# Mutating a minibinder against the organic hydroperoxide resistance regulator

A tyrosine sits amid the binding site on this target, the organic hydroperoxide resistance transcriptional regulator from Alphaproteobacteria. Both of the first two helices of a 64-residue minibinder touch it. All structures and binding effects here are predicted by computation, not measured.

Target: MTKADTPSPEELMKLDNFLCFAIYSANHAFTRVYKPLLDELDLTYPQYLVMVVLWEKDDQTVGSLGEKLFLESSTLTPMLKRLEAIGYISRIRDRADERQVRVRLTETGRALKAKASTVPCGILDATGMQPAEIGRLKQEIVALRASLLR

Starting binder: LGFLFFFLRFLLRMRNQTTDPEDRAYYSDKIEEVKEMFRDEAPDYGKDAEEEIRKIEEEEAAAQ

A model of the two together, with the target as the first chain:
Amino acid sequence: MTKADTPSPEELMKLDNFLCFAIYSANHAFTRVYKPLLDELDLTYPQYLVMVVLWEKDDQTVGSLGEKLFLESSTLTPMLKRLEAIGYISRIRDRADERQVRVRLTETGRALKAKASTVPCGILDATGMQPAEIGRLKQEIVALRASLLR
Amino acid sequence: LGFLFFFLRFLLRMRNQTTDPEDRAYYSDKIEEVKEMFRDEAPDYGKDAEEEIRKIEEEEAAAQ
């Protein structure tokens, strides 16, 4: 007989029983693992994700980046300003819609991709998981996110 | 970072409402864990962790 026995009211109010905290704290643990690897690239973890999206497809609006990363523009803008100051991207006004900003890699930002090649291996080592296990976990998390966002 | 504000507020309120010493100790331990997450993440977003933490603690103390 499998059942998650109904937690007592006191158990329901414990943070360790919150799925949202489990997910949040796991993401926090990722940022700590990424940090020494990304310090060599002069990137924070959120900035690294921006670069990954641009390395896959350059020249995107801030809105498009926000959609892909599940981030609000108000969160993205300060991060993009710092990436521009470092010299990895440029931000320019969209010719078709002057209210939108386009984000493009600089030559230095494009070249950074090669230096970033070591990051995925370092992360894989830190998880201690096989690729198939990672794939299954990812699928479950993505399905949860889709359910929460409907 | 927004969820860390929620978690810290939640834990402070739970500790304030709880009289059982073991539960109070649990919430105090979790408060410190969440504060450490704040300290790790806030600089990535241009925020001062100690300032934000103090603000939340003052708000929750005033709400009692």

That tyrosine is target Y24. Mutations are always in the binder, and each mutant is compared with the parent, the best design so far.

## Y26E

Problem: Y26, in helix 2, packs against target K14 and D16 and hydrogen-bonds to D16 and the L15–D16 backbone. Can glutamate substitute?

Solution: Y26E is computed to be strongly unfavorable, with no reliable binding pose. Glutamate probably lacks the ring's reach and packing, and may repel target D16.

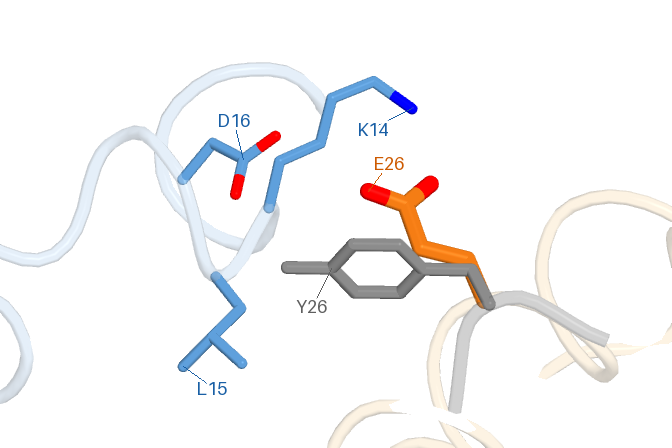
Y26E beside target K14, L15 and D16, with the old side chain gray, the new one orange and target residues blue. The close-ups each come from a single predicted structure, whose polar contacts are dashed; a bond that most other predictions lack is treated as absent in the text.

## F7W+F10V+Y26F

Problem: In helix 1, F7 contacts target L15, C20, F21 and Y24, while F10 contacts target M13 and F18. What if these grow and shrink, respectively, and Y26 loses its hydroxyl?

Solution: The mutant comes out far behind in the prediction and cannot be placed confidently. Crowding, lost packing or lost hydrogen bonds could each contribute.

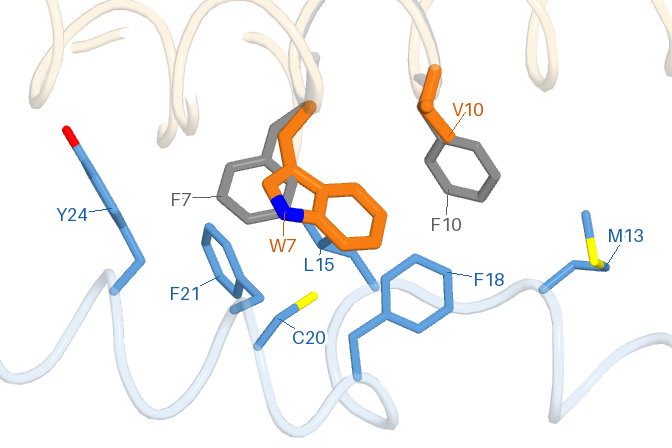
F7W and F10V, overlaid on the parent's pose, with target M13, L15, F18, C20, F21 and Y24.

## F3W+D23E+G46K

Problem: F3 rests on target Y24, D23 forms a salt bridge with target K14, and loop residue G46 makes no lasting contact. How do larger side chains fare?

Solution: Binding becomes much less likely, by the model, and no dependable pose emerges. The contacts do not reveal which mutation is responsible.

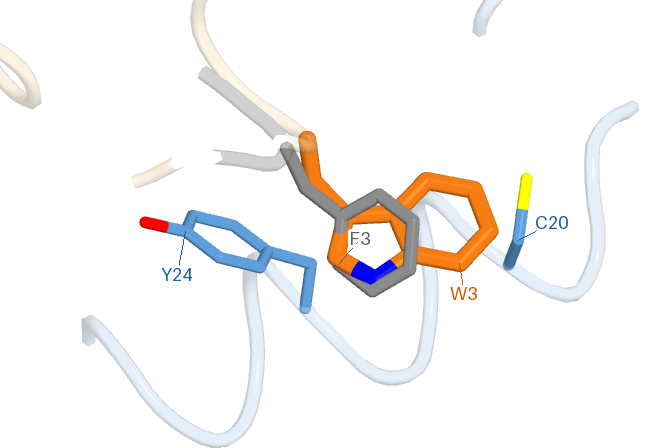
F3W near target C20 and Y24.

## K30D

Problem: K30, in helix 2, forms a salt bridge with target D16. What does reversing its charge do?

Solution: K30D is expected to hurt, and the pose becomes uncertain. Two neighboring carboxylates plausibly repel where opposite charges once attracted.

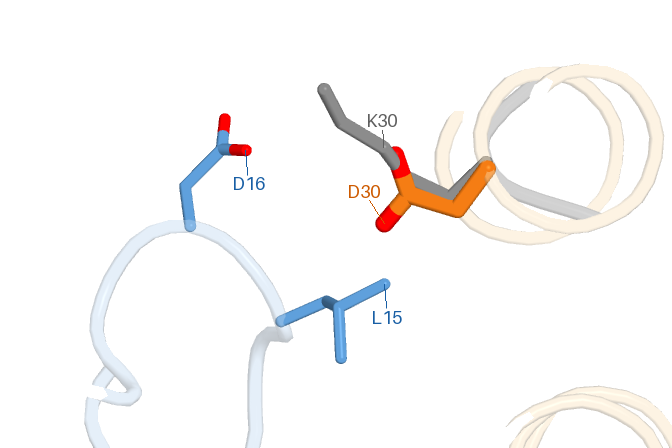
K30D near target L15 and D16.

## D40E

Problem: D40, in helix 2, packs against and hydrogen-bonds to target H28, and pairs with target R32. Does an extra methylene matter?

Solution: D40E is predicted to be beneficial and joins the parent. E40 keeps the same partners, perhaps reaching them more comfortably. Elsewhere, binder Y27 now packs against target K14.

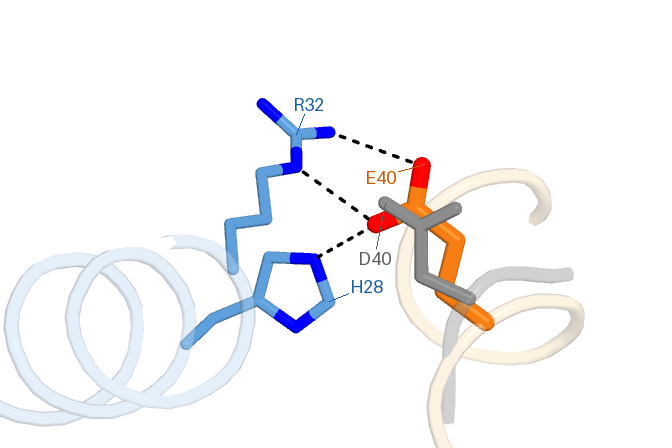
D40E with target H28 and R32.

## Y27V

Problem: In this parent, Y27 of helix 2 lies against target K14 and hydrogen-bonds to the target's M13 backbone. How does valine compare?

Solution: The mutation is predicted to be highly deleterious, leaving no trustworthy pose. Short, nonpolar valine probably replaces neither interaction.

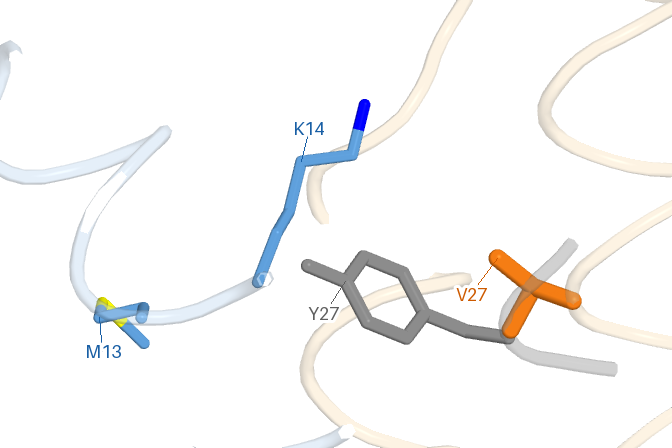
Y27V beside target M13 and K14.

## F10V

Problem: F10 covers target M13 and F18. What does valine do here on its own?

Solution: F10V comes out behind in the prediction. V10 makes no persistent contact, and binder Y27 loses its packing on target K14. Valine seems too short to span this patch.

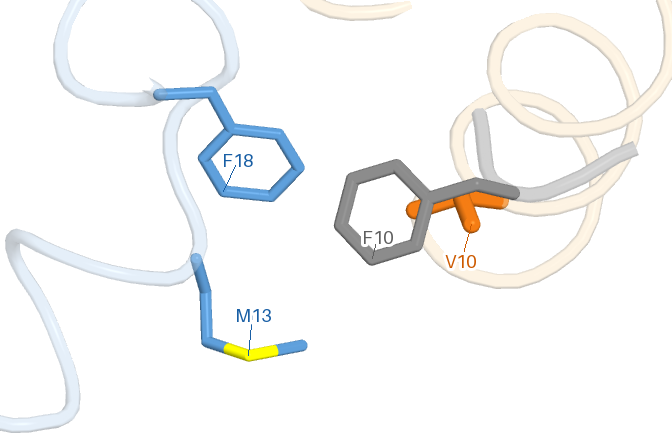
F10V with target M13 and F18.

## Y45A

Problem: Binder Y45, at the end of helix 2, packs against target P46, T75 and M79. What if only a methyl group remains?

Solution: The mutant is far less likely to bind, by the model, and has no convincing pose. The ring likely anchors this end of the helix on a largely nonpolar patch.

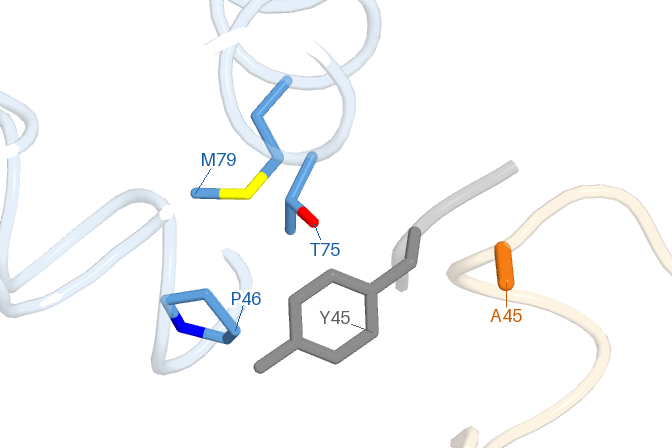
Y45A near target P46, T75 and M79.

## Y27M

Problem: Can long, flexible methionine take over from Y27 against target M13 and K14?

Solution: Y27M is computed to be very unfavorable, and its placement is unreliable. Together with valine, this suggests that a greasy side chain cannot stand in for the flat ring and its hydroxyl.

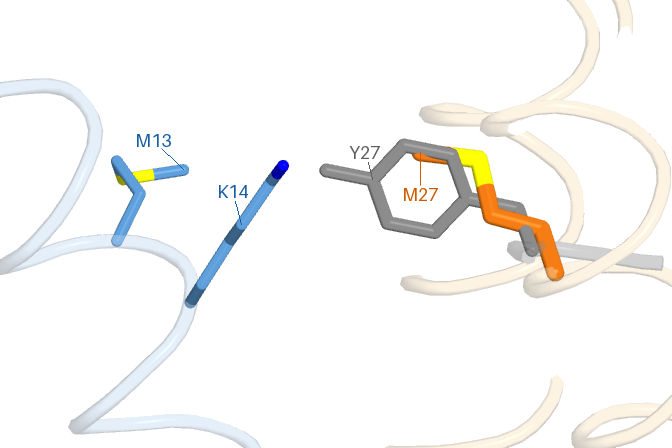
Y27M beside target M13 and K14.

## E41Y

Problem: E41, in helix 2, packs against and hydrogen-bonds to target Y24 and H28. How does a ring fare among these rings?

Solution: E41Y is expected to hurt badly, and no firm pose is found. Tyrosine may be too bulky, and cannot reproduce a carboxylate's hydrogen bonding.

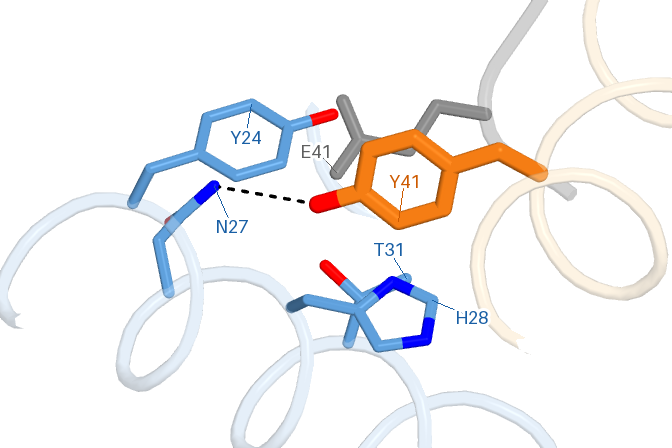
E41Y among target Y24, N27, H28 and T31.

## L1T+M14Y+Y26F

Problem: L1 grazes target Y24, M14 rests on target M13, and Y26 grips target K14 through D16. What follows from changing them together?

Solution: The prediction puts this mutant far behind, without a credible pose. Both mutants containing Y26F fare badly, hinting that the hydroxyl matters, but neither isolates it.

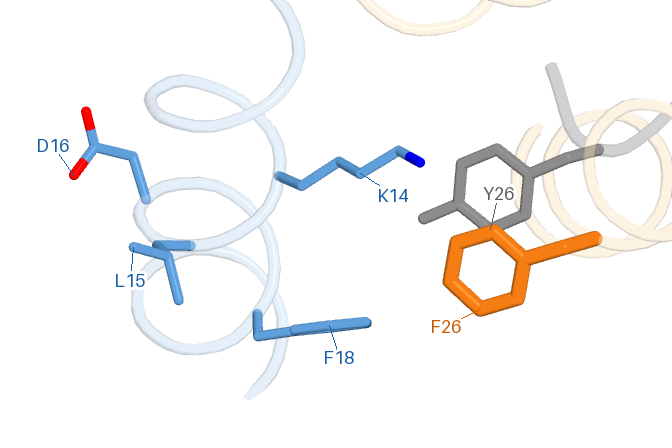
Y26F with target K14, L15, D16 and F18.

## Y27F

Problem: Y27 meets target K14 and the M13 backbone. What happens when only its hydroxyl goes?

Solution: Y27F is predicted to be deleterious, though less so than valine or methionine. F27 holds no stable contact. The ring apparently offers something, but may need the hydroxyl to hold it against the target.

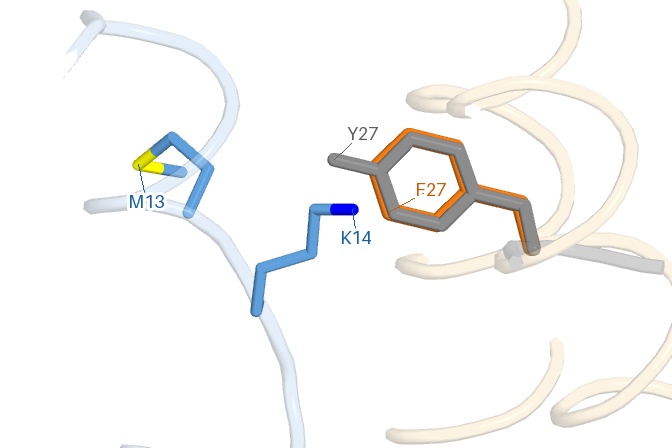
Y27F beside target M13 and K14.

## P43D

Problem: P43, in helix 2, accepts a backbone hydrogen bond from target R82. What does an acid do near that arginine?

Solution: P43D is computed to be unfavorable. The backbone bond persists, no salt bridge appears, and binder Y27 loses its packing on target K14. Proline's rigidity may matter, though the local contacts leave the result unexplained.

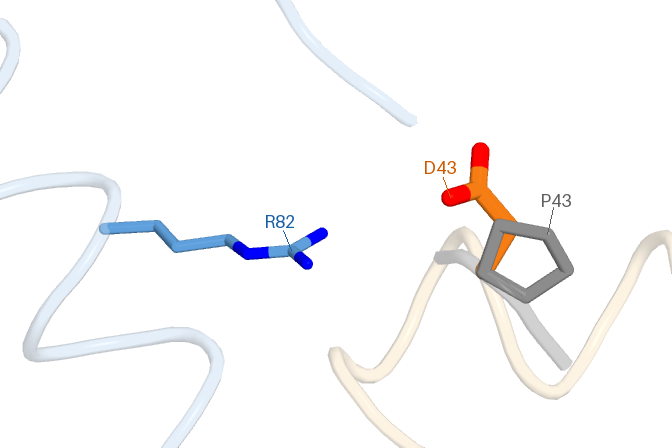
P43D with target R82.

## D44W

Problem: D44, in helix 2, touches target T44 and P46. What does a large indole do here?

Solution: D44W comes out ahead in the prediction and is carried forward with D40E. W44 keeps those contacts and adds target T31 and Y45. Its broad face probably buries surface that aspartate leaves exposed.

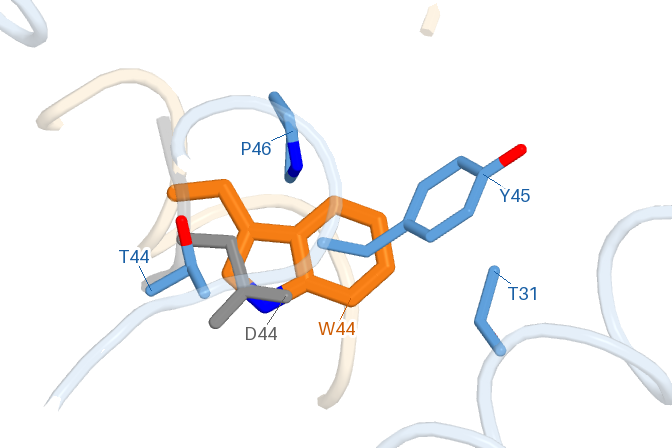
D44W with target T31, T44, Y45 and P46.

## Y45N

Problem: Can polar asparagine replace binder Y45 against target P46, T75 and M79?

Solution: The model makes binding far less likely. N45 only brushes target T75, and binder W44 loses contact with target Y45. As with alanine, a smaller side chain seems unable to fill the patch, and here its neighbor suffers too.

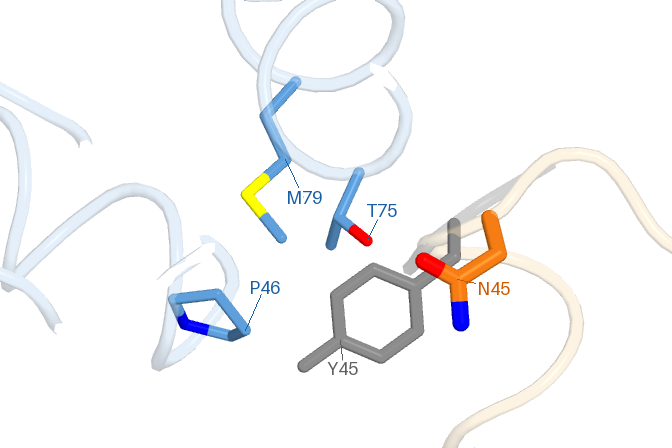
Y45N near target P46, T75 and M79.

## Y26K

Problem: Y26 packs and hydrogen-bonds along target K14, L15 and D16. How does a positive charge fare there?

Solution: Y26K is predicted to be strongly deleterious. K26 finds no lasting partner, and the interface shifts. Binder F3 gains target C20 and F21, and binder K30 gains F21, but binder F7 loses target C20 and Y24, and binder D23 loses its salt bridge. Since both charges fare badly, tyrosine's shape and hydrogen bonding probably count for more than charge.

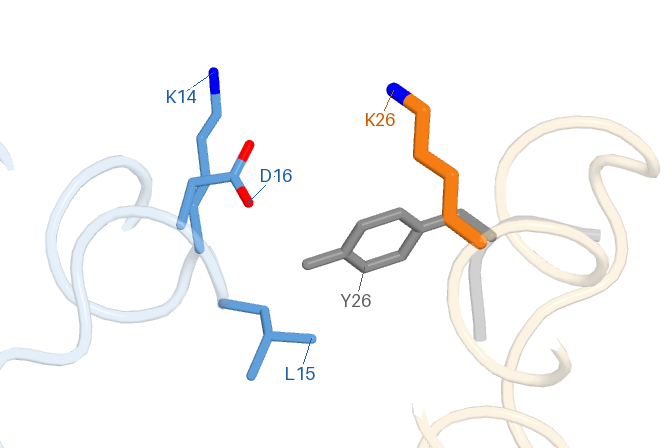
Y26K beside target K14, L15 and D16.

## F3P+F10H+D23N

Problem: F3 contacts target Y24, F10 contacts target M13 and F18, and D23 pairs with target K14. How do proline, histidine and asparagine compare?

Solution: The combination is expected to help and becomes the parent. P3 still rests on target Y24. H10 retains the packing that valine loses and adds a hydrogen bond to the target's M13 backbone. N23 trades the salt bridge for hydrogen bonds to target E10 and K14, and packs against E10.

Elsewhere, the binder's L1 backbone hydrogen-bonds to target Y24, and binder F6 meets target F18. The added polar contacts may explain the gain, but no single mutation can be credited.

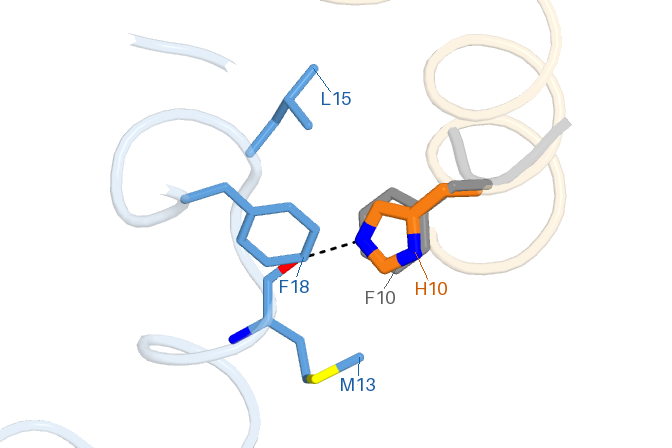
F10H with target M13, L15 and F18.

## The resulting design

The best design carries F3P+F10H+D23N+D40E+D44W. It comes out far ahead of the starting binder in the prediction, with a confidently modelled interface.

Final binder: LGPLFFFLRHLLRMRNQTTDPENRAYYSDKIEEVKEMFREEAPWYGKDAEEEIRKIEEEEAAAQ

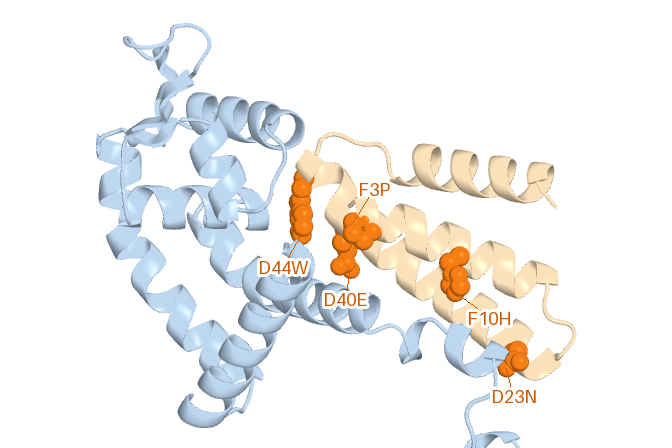
The final complex, with the target pale blue, the binder pale orange and side chains that differ from the start as orange spheres.

## What this target wants

The predictions favor tyrosine at binder positions 26 and 27, where rings and hydroxyls can engage target M13 through D16. They also favor large aromatics at 44 and 45, covering target P46 and its surroundings.

Between these anchors, the model prefers lysine at 30 opposite target D16, glutamate at 40 for target H28 and R32, and glutamate at 41 for target Y24 and H28. Proline is preferred to aspartate at 43.

Along helix 1, the predictions favor a ring at 10 over target M13 and F18, with H10, P3 and N23 supported only as a set. Binder F7 stays against target L15, C20, F21 and Y24, though it is never tested alone.

By the model, the things to avoid are small side chains at 10 and 45, charges at 26, loss of the ring or hydroxyl at 27, an acid at 30 and tyrosine at 41.